Biochemist: An arginine in a target loop meets a leucine, a tyrosine and two aspartates of an antibody Fv. The target is a winged helix family transcriptional regulator from Erysipelotrichaceae.

Its sequence is: MKNTLIINDLNKEVEINGKIVLLTKKEYDLLYYLYQNPNQVLSKAQIIEKIWNDECEDTSNTIYCQIYQLRKKIEPDLKHPRFILTMRGFGYKFLQ

The starting Fv is: VH: QVQLKQSGPGLVQPSQSLSITCTVSGFSLTSFAVHWVRQSPGKGLEWLGLIDENGYIDYSPAFISRLSISEDNSKSQVFFKMNSLQADDTAIYFCARTIDTPDYDFFEYWGQGTSVTVSS VL: DIVMTQSQKFMSTTVGDRVSITCKASQNVFDYLAWYQQKPGQSPKLLIYSITTRHTGVPDRFTGSGSGTDFTLTISNMQSEDLADYFCQQSLPISRVTFGGGTKLEIK

Predicted starting complex, target first:
């Protein structure tokens, strides 16, 4: 069985295997940024600057919780992520 | 039925190399990371490095100049080699497998440990 | 590196007592926190992971609590087989694993 992820950026809708998945704004923005850069590593610093370009907040550890929450909603198996891979020592990669 | 069995010498002369083989069963090295940790009275538990399910290898900065980790997936083996041992490298060396959750490097299964003494 | 500090190296207790072992991280580790039990001559055994989750087979008298930088392992109704060393560990992603120095439980 194939696991499919479809993003309609006009409607800000994410569909996993034909079912609409509700994401927060941060979760959507994080997913879409990774999705637009498929099969390449995005560093922790790149992701933080893109997604948390807000002043006055230490977000360096927030990314870990956001990745976990995002995976929880989009990955068919949290134990074996299909879409968002951790690249140890470097950052994260979206697999197309 | 998950097991990590360690082999290797227990007594090492100063400046020599330590080699430990961790033979795993009950899981595939393509599905789980294996980490290396040592334990000594003076420094407690110290993380040394890993080889992950994709074959990516990382080392602790303190050991990177003399540590080599590799694997032979067809034999279900992970190899640990550390060069230029000194007296303060005397420790029990463990291989350990993570829990089945990505990014949570908590060690569910441990090898029995290899007690290494570097004679002074 | 993230320093994990267990301020009490030794604790004396008696069977039936409630024991609390503390661990402090040098920075926020979120829920990337685990506890291990180690008996003499044995490898560490995973007890609690993600702050509060008991690993399979761990008795419910072991509970984990805390958040951010301050964490506690509590053993209610202490049993003689609970005499061991206890270690905390952090595993923040894209960081390197570090362990606390350990707390040894002794019977009075």
């Amino acid at each position: 069985m194939k696991n499919t992820l479809i993003i309609n950026d006009l409607n800000k809708e994410v569909e996993i295997n034909g079912k609409i998945v509700l994401l927060t704004k941060k979760e959507y923005d994080l997913l879409y940024y990774l999705y637009q850069n498929p099969n390449q590593v995005l560093s922790k610093a790149q992701i933080i600057e893109k997604i948390w370009n807000d002043e006055c907040e230490d977000t360096s550890n927030t990314i870990y919780c956001q990745i976990y929450q995002l995976r929880k909603k989009i990955e068919p198996d949290l134990k074996h992520p299909r879409f968002i891979l951790t690249m140890r020592g470097f950052g994260y990669k979206f697999l197309q | 039925q998950v097991q990590l069995k360690q082999s290797g010498p227990g007594l090492v002369q100063p400046s020599q190399s330590l080699s430990i083989t961790c033979t795993v069963s009950g899981f595939s090295l393509t599905s789980f990371a294996v980490h290396w940790v040592r334990q000594s009275p003076g420094k407690g538990l110290e993380w040394l490095g890993l080889i992950d399910e994709n074959g990516y290898i990382d080392y602790s900065p303190a050991f990177i100049s003399r540590l080599s980790i590799s694997e032979d997936n067809s034999k279900s083996q992970v190899f640990f080699k550390m060069n230029s041992l000194q007296a303060d490298d005397t420790a029990i060396y463990f291989c350990a497998r993570t829990i089945d959750t990505p990014d949570y490097d908590f060690f569910e299964y441990w090898g029995q440990g290899t007690s290494v003494t570097v004679s002074s | 590196d993230i320093v994990m500090t267990q301020s009490q190296k030794f604790m004396s207790t008696t069977v039936g007592d409630r024991v609390s072992i503390t661990c402090k991280a040098s920075q926020n580790v979120f829920d990337y926190l685990a506890w291990y039990q180690q008996k003499p001559g044995q490898s560490p055994k995973l007890l609690i992971y993600s702050i509060t989750t008991r690993h399979t087979g761990v008795p419910d008298r072991f509970t984990g609590s805390g958040s951010g930088t301050d964490f506690t392992l509590t053993i209610s109704n202490m049993q003689s087989e609970d005499l061991a060393d206890y270690f905390c560990q952090q595993s923040l992603p894209i960081s390197r694993v570090t362990f606390g120095g350990g707390t040894k439980l002794e019977i009075k």

Structural biologist: Every structure and change in binding here is computed, not measured. H: and L: mark the antibody's heavy and light chains, and target residues have no prefix. Numbering runs sequentially along each chain. Each variant is built on and compared with the reference, the best design so far.

Biochemist: What does H:S31F do in CDR-H1?

Structural biologist: H:S31 has no stable contact with the target, and predicted affinity is essentially unchanged. The phenylalanine finds no lasting partner either.

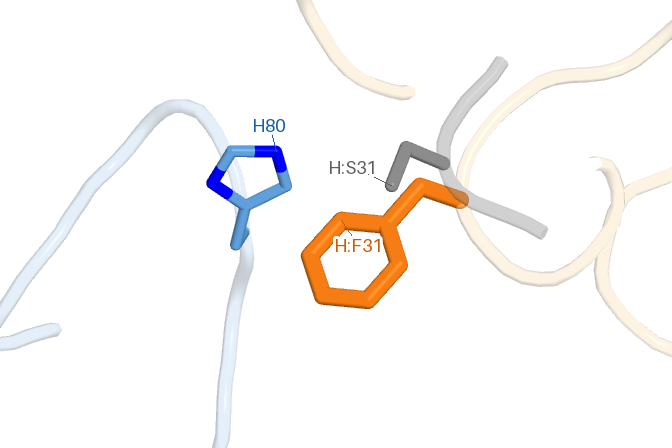
H:S31F is shown near target H80, with the old side chain gray, the new one orange and the target residue blue. Here and below, any dashes link polar atoms that lie close in one sampled model; only those that persist from model to model count as bonds in the text.

Biochemist: And L:F30I in CDR-L1?

Structural biologist: L:F30 rests against target N61 and T62. The replacement is predicted to be tolerated, without gain. Isoleucine lies against Y64 and C65 instead, apparently an even trade.

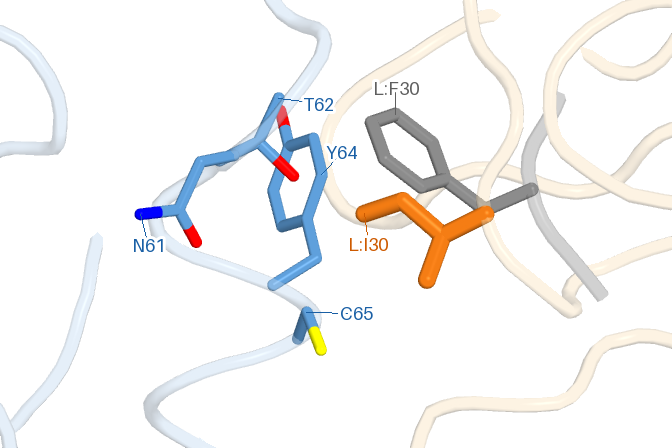
L:F30I is shown with target N61, T62, Y64 and C65.

Biochemist: What about H:D105P in CDR-H3?

Structural biologist: H:D105 forms a salt bridge with that loop arginine, target R88. Proline is predicted to impair binding. No reliable pose emerges, but it removes the charge and restricts the backbone, and either could matter.

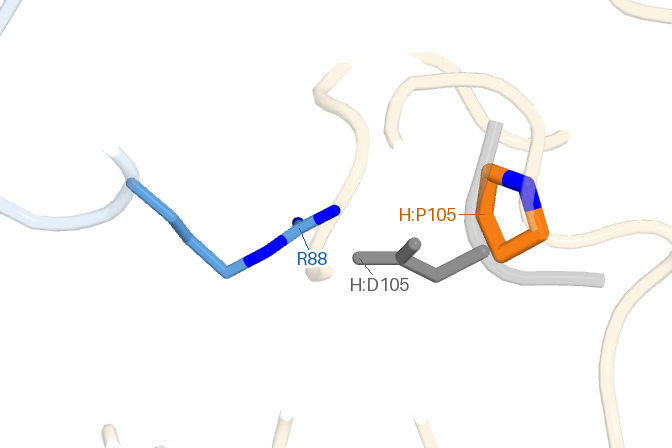
H:D105P is shown with target R88.

Biochemist: How does H:S31G fare?

Structural biologist: The serine has no regular partner, and expected affinity stays level. Glycine has none either, so side chain size seems unimportant here.

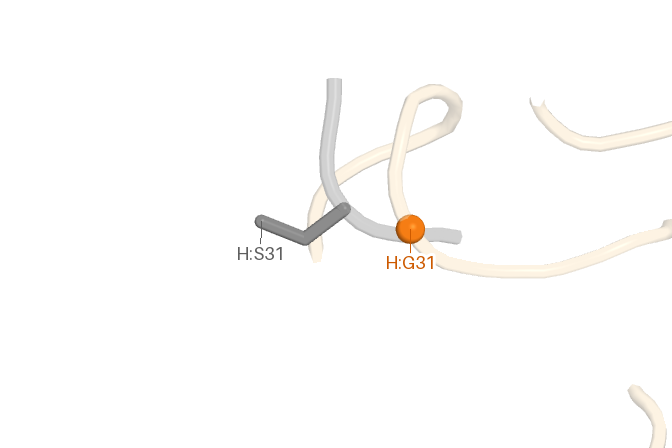
H:S31G is shown, with no target residue near enough to draw.

Biochemist: What happens with H:P102W in CDR-H3?

Structural biologist: H:P102 nestles against target L78, K79 and P81. Predicted affinity hardly moves. The pose shifts, with tryptophan touching P81, L85 and T86 and making a backbone-to-backbone hydrogen bond with K79. Contacts elsewhere rearrange too, and gains may simply offset losses.

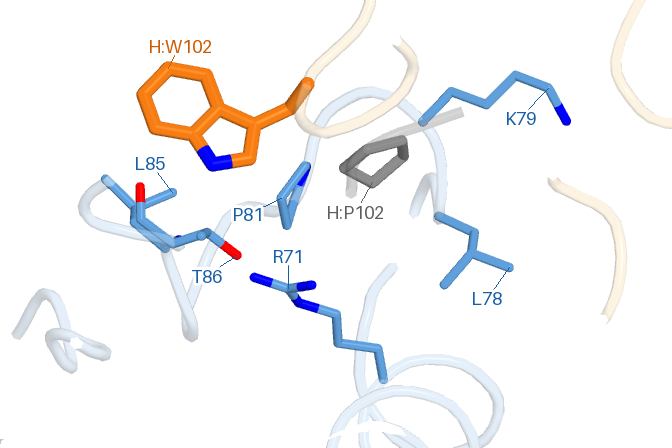
H:P102W is shown with target R71, L78, K79, P81, L85 and T86.

Biochemist: And H:Y104D, in the same loop?

Structural biologist: H:Y104 leans on target Y68. The replacement is predicted to be neutral. In a shifted pose, aspartate forms a salt bridge with K79, which may compensate for the lost aromatic contact.

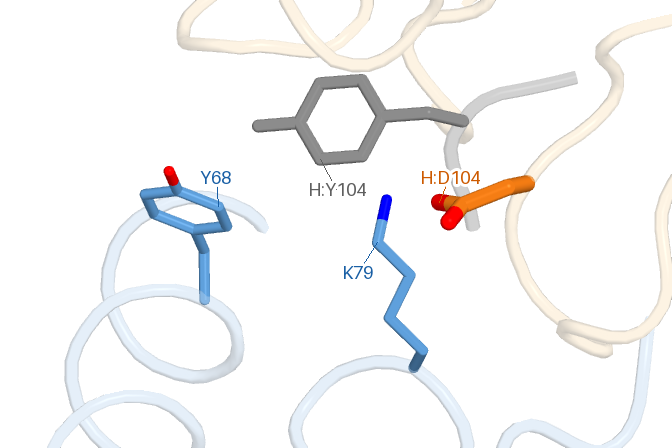
H:Y104D is shown with target Y68 and K79.

Biochemist: What of L:Y32I in CDR-L1?

Structural biologist: L:Y32 sits against target Y64. Binding is expected to stay much the same. The pose moves and isoleucine only grazes Y64, while L:F30 picks up Y68, perhaps making up the difference.

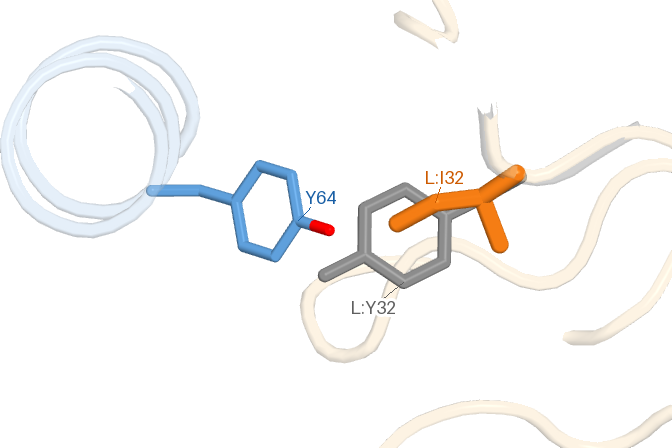
L:Y32I is shown with target Y64, the old binder overlaid on the new pose.

Biochemist: What does L:F30M do?

Structural biologist: The reference is still the starting design, with L:F30 on target N61 and T62. Methionine is predicted to improve binding, and this variant becomes the reference. The pose shifts, and methionine settles against C65 and Y68 on the target helix. L:D31 gains a hydrogen bond to Y68, H:D100 gains a backbone hydrogen bond to H80, and H:T101 takes over from H:D100 against K79. Meanwhile H:Y104 leaves Y68 and L:Y32 leaves Y64. A flexible, unbranched side chain may fit this helix better than phenylalanine or isoleucine.

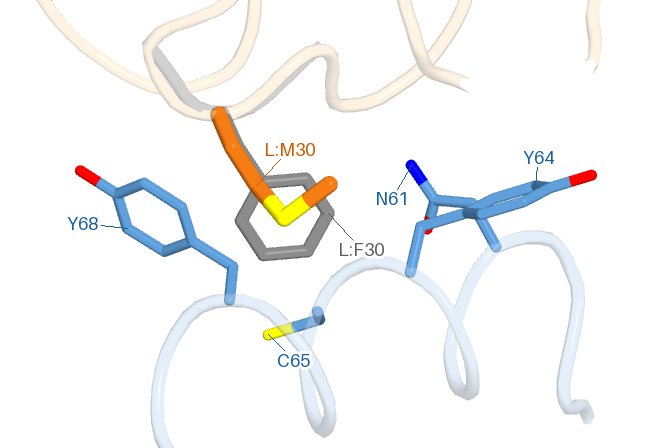
L:F30M is shown with target N61, Y64, C65 and Y68, the old binder overlaid on the new pose.

Biochemist: How does H:L50I in CDR-H2 compare with that?

Structural biologist: H:L50 lies against target R88. Predicted affinity holds steady. Isoleucine keeps the contact, so either isomer seems to suit the arginine's long side chain.

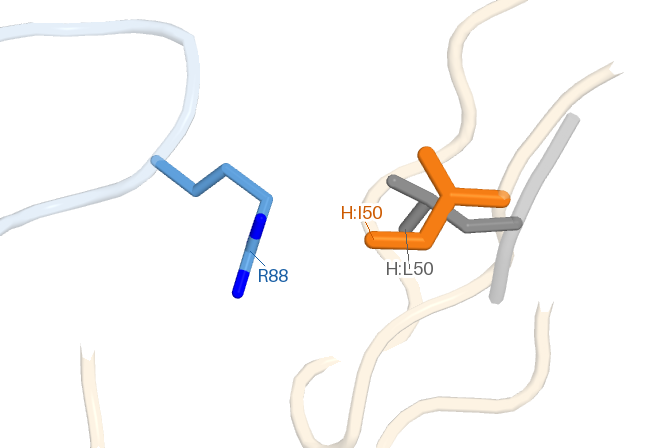
H:L50I is shown with target R88.

Biochemist: And H:D100K in CDR-H3?

Structural biologist: H:D100 has that backbone hydrogen bond to target H80. The charge reversal is predicted to be tolerated, with no benefit. Lysine only brushes H80, suggesting that neither the bond nor the negative charge is essential.

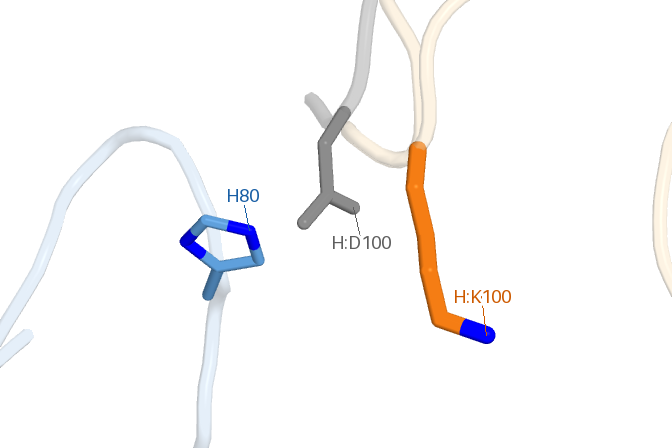
H:D100K is shown with target H80.

Biochemist: What about H:T101D next door?

Structural biologist: H:T101 rests on target K79. Predicted affinity falls sharply. There is no trustworthy pose, so contacts cannot explain it. Even near a lysine, a poorly oriented carboxylate might cost more to strip of water than it earns back.

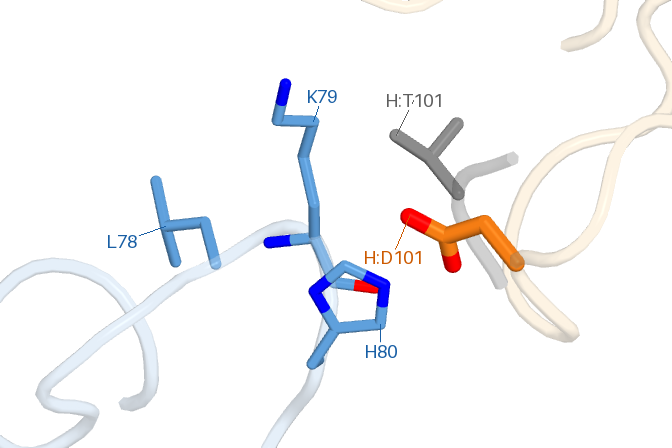
H:T101D is shown with target L78, K79 and H80.

Biochemist: What follows from H:D105K?

Structural biologist: H:D105 pairs with target R88, and lysine is predicted to be severely damaging. Its pose is uncertain, but it cannot keep the salt bridge and may repel the arginine. Together with the proline result, this suggests the negative charge matters.

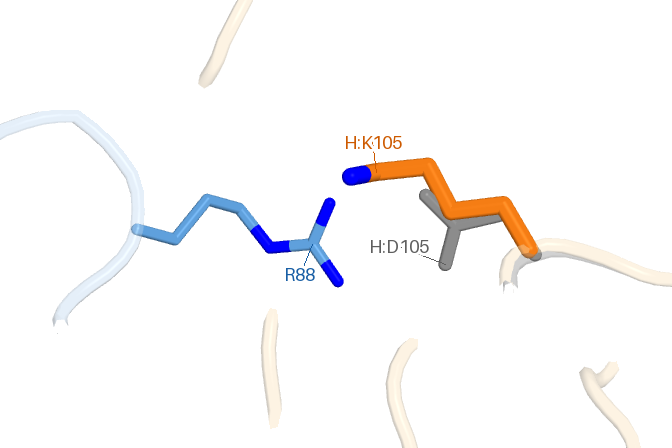
H:D105K is shown with target R88, the variant overlaid on the reference pose.

Biochemist: And L:I94G in CDR-L3?

Structural biologist: L:I94 touches target Y64. Expected affinity is about the same. Glycine scarcely reaches Y64, so the isoleucine's contact probably contributes little in this reference.

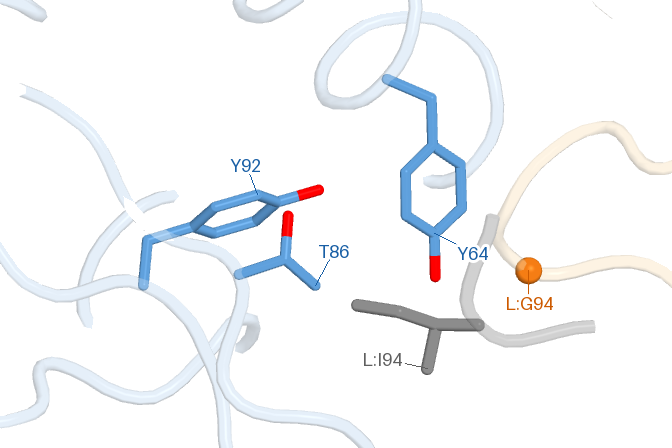
L:I94G is shown with target Y64, T86 and Y92.

Biochemist: How about L:T53D in CDR-L2?

Structural biologist: L:T53 makes no persistent target contact. Aspartate is expected to enhance affinity, and it joins L:F30M in the reference. It forms a salt bridge with K79, and H:Y104 also comes against that lysine, though H:D103 loses its packing with T86. The added charge pair is the likely reason.

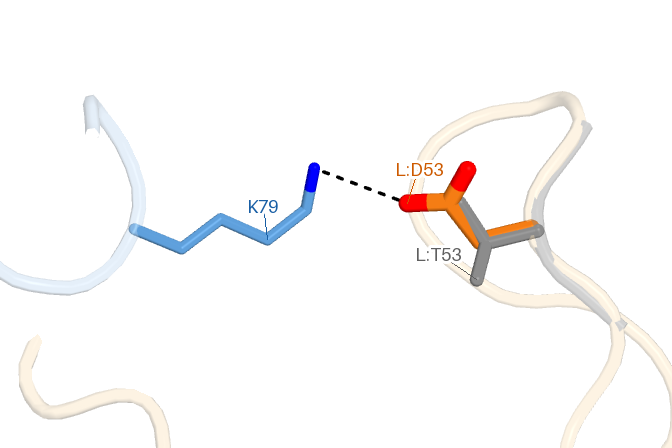
L:T53D is shown with target K79, the old binder overlaid on the new pose.

Biochemist: What does L:P93I do in CDR-L3?

Structural biologist: L:P93 lies against target Y64. Predicted affinity rises, so this replacement is carried forward too. Isoleucine touches both N61 and Y64, while L:Q27 gains contact with N61, L:M30 with Q69 and L:L92 with C65. A larger nonpolar side chain on a freer backbone probably lets the light chain cover more of the helix.

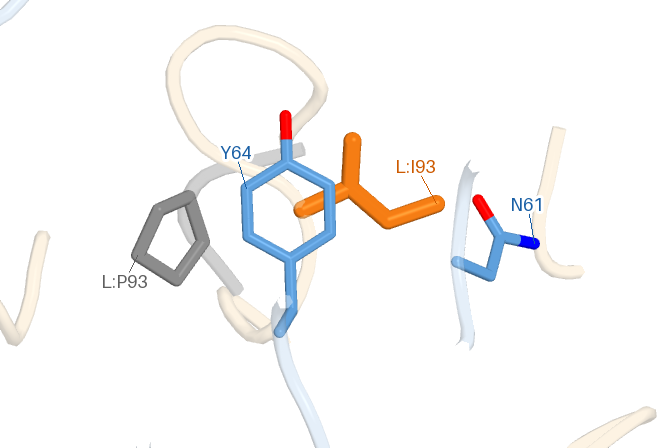
L:P93I is shown with target N61 and Y64.

Biochemist: And H:T101I?

Structural biologist: H:T101 still rests on target K79. Predicted binding is little changed, so threonine stays. Isoleucine keeps that contact, and H:D103 regains its packing with T86. Unlike aspartate, threonine and isoleucine are uncharged and beta-branched, which may be what this position prefers.

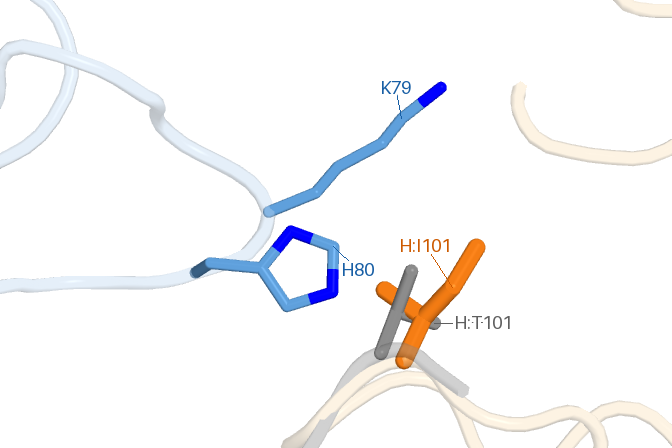
H:T101I is shown with target K79 and H80.

Biochemist: Which design is best overall?

Structural biologist: The one carrying L:F30M + L:T53D + L:P93I, which is predicted to bind far better than the start and has a confidently modelled interface.

Its sequence is: VH: QVQLKQSGPGLVQPSQSLSITCTVSGFSLTSFAVHWVRQSPGKGLEWLGLIDENGYIDYSPAFISRLSISEDNSKSQVFFKMNSLQADDTAIYFCARTIDTPDYDFFEYWGQGTSVTVSS VL: DIVMTQSQKFMSTTVGDRVSITCKASQNVMDYLAWYQQKPGQSPKLLIYSITDRHTGVPDRFTGSGSGTDFTLTISNMQSEDLADYFCQQSLIISRVTFGGGTKLEIK

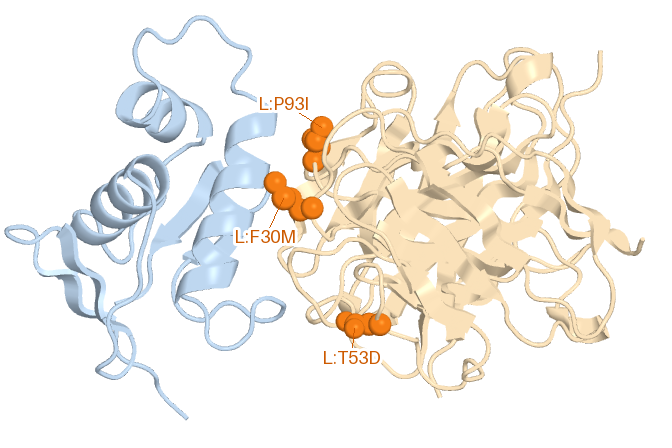
The whole final complex is shown with the target pale blue, the binder pale orange and side chains that differ from the start as orange spheres.

Biochemist: So what does this target want from a binder?

Structural biologist: The predictions favor carboxylates facing its basic residues: H:D52 and H:D105 at R88, H:D103 at R71, and L:D53 at K79. The case for H:D52 and H:D103 rests on modelled contacts alone, as does that for H:Y56, which flanks R88 along with an aliphatic side chain at H:50. On the helix from N61 to Q69, they favor nonpolar packing, with flexible methionine at L:30 and isoleucine at L:93.

The replacements tried at H:31, H:100, H:102, H:104, L:32 and L:94 make little predicted difference. What the predictions argue against is giving up H:D105 for proline or lysine, and putting aspartate at H:101, where an uncharged side chain against K79 is preferred.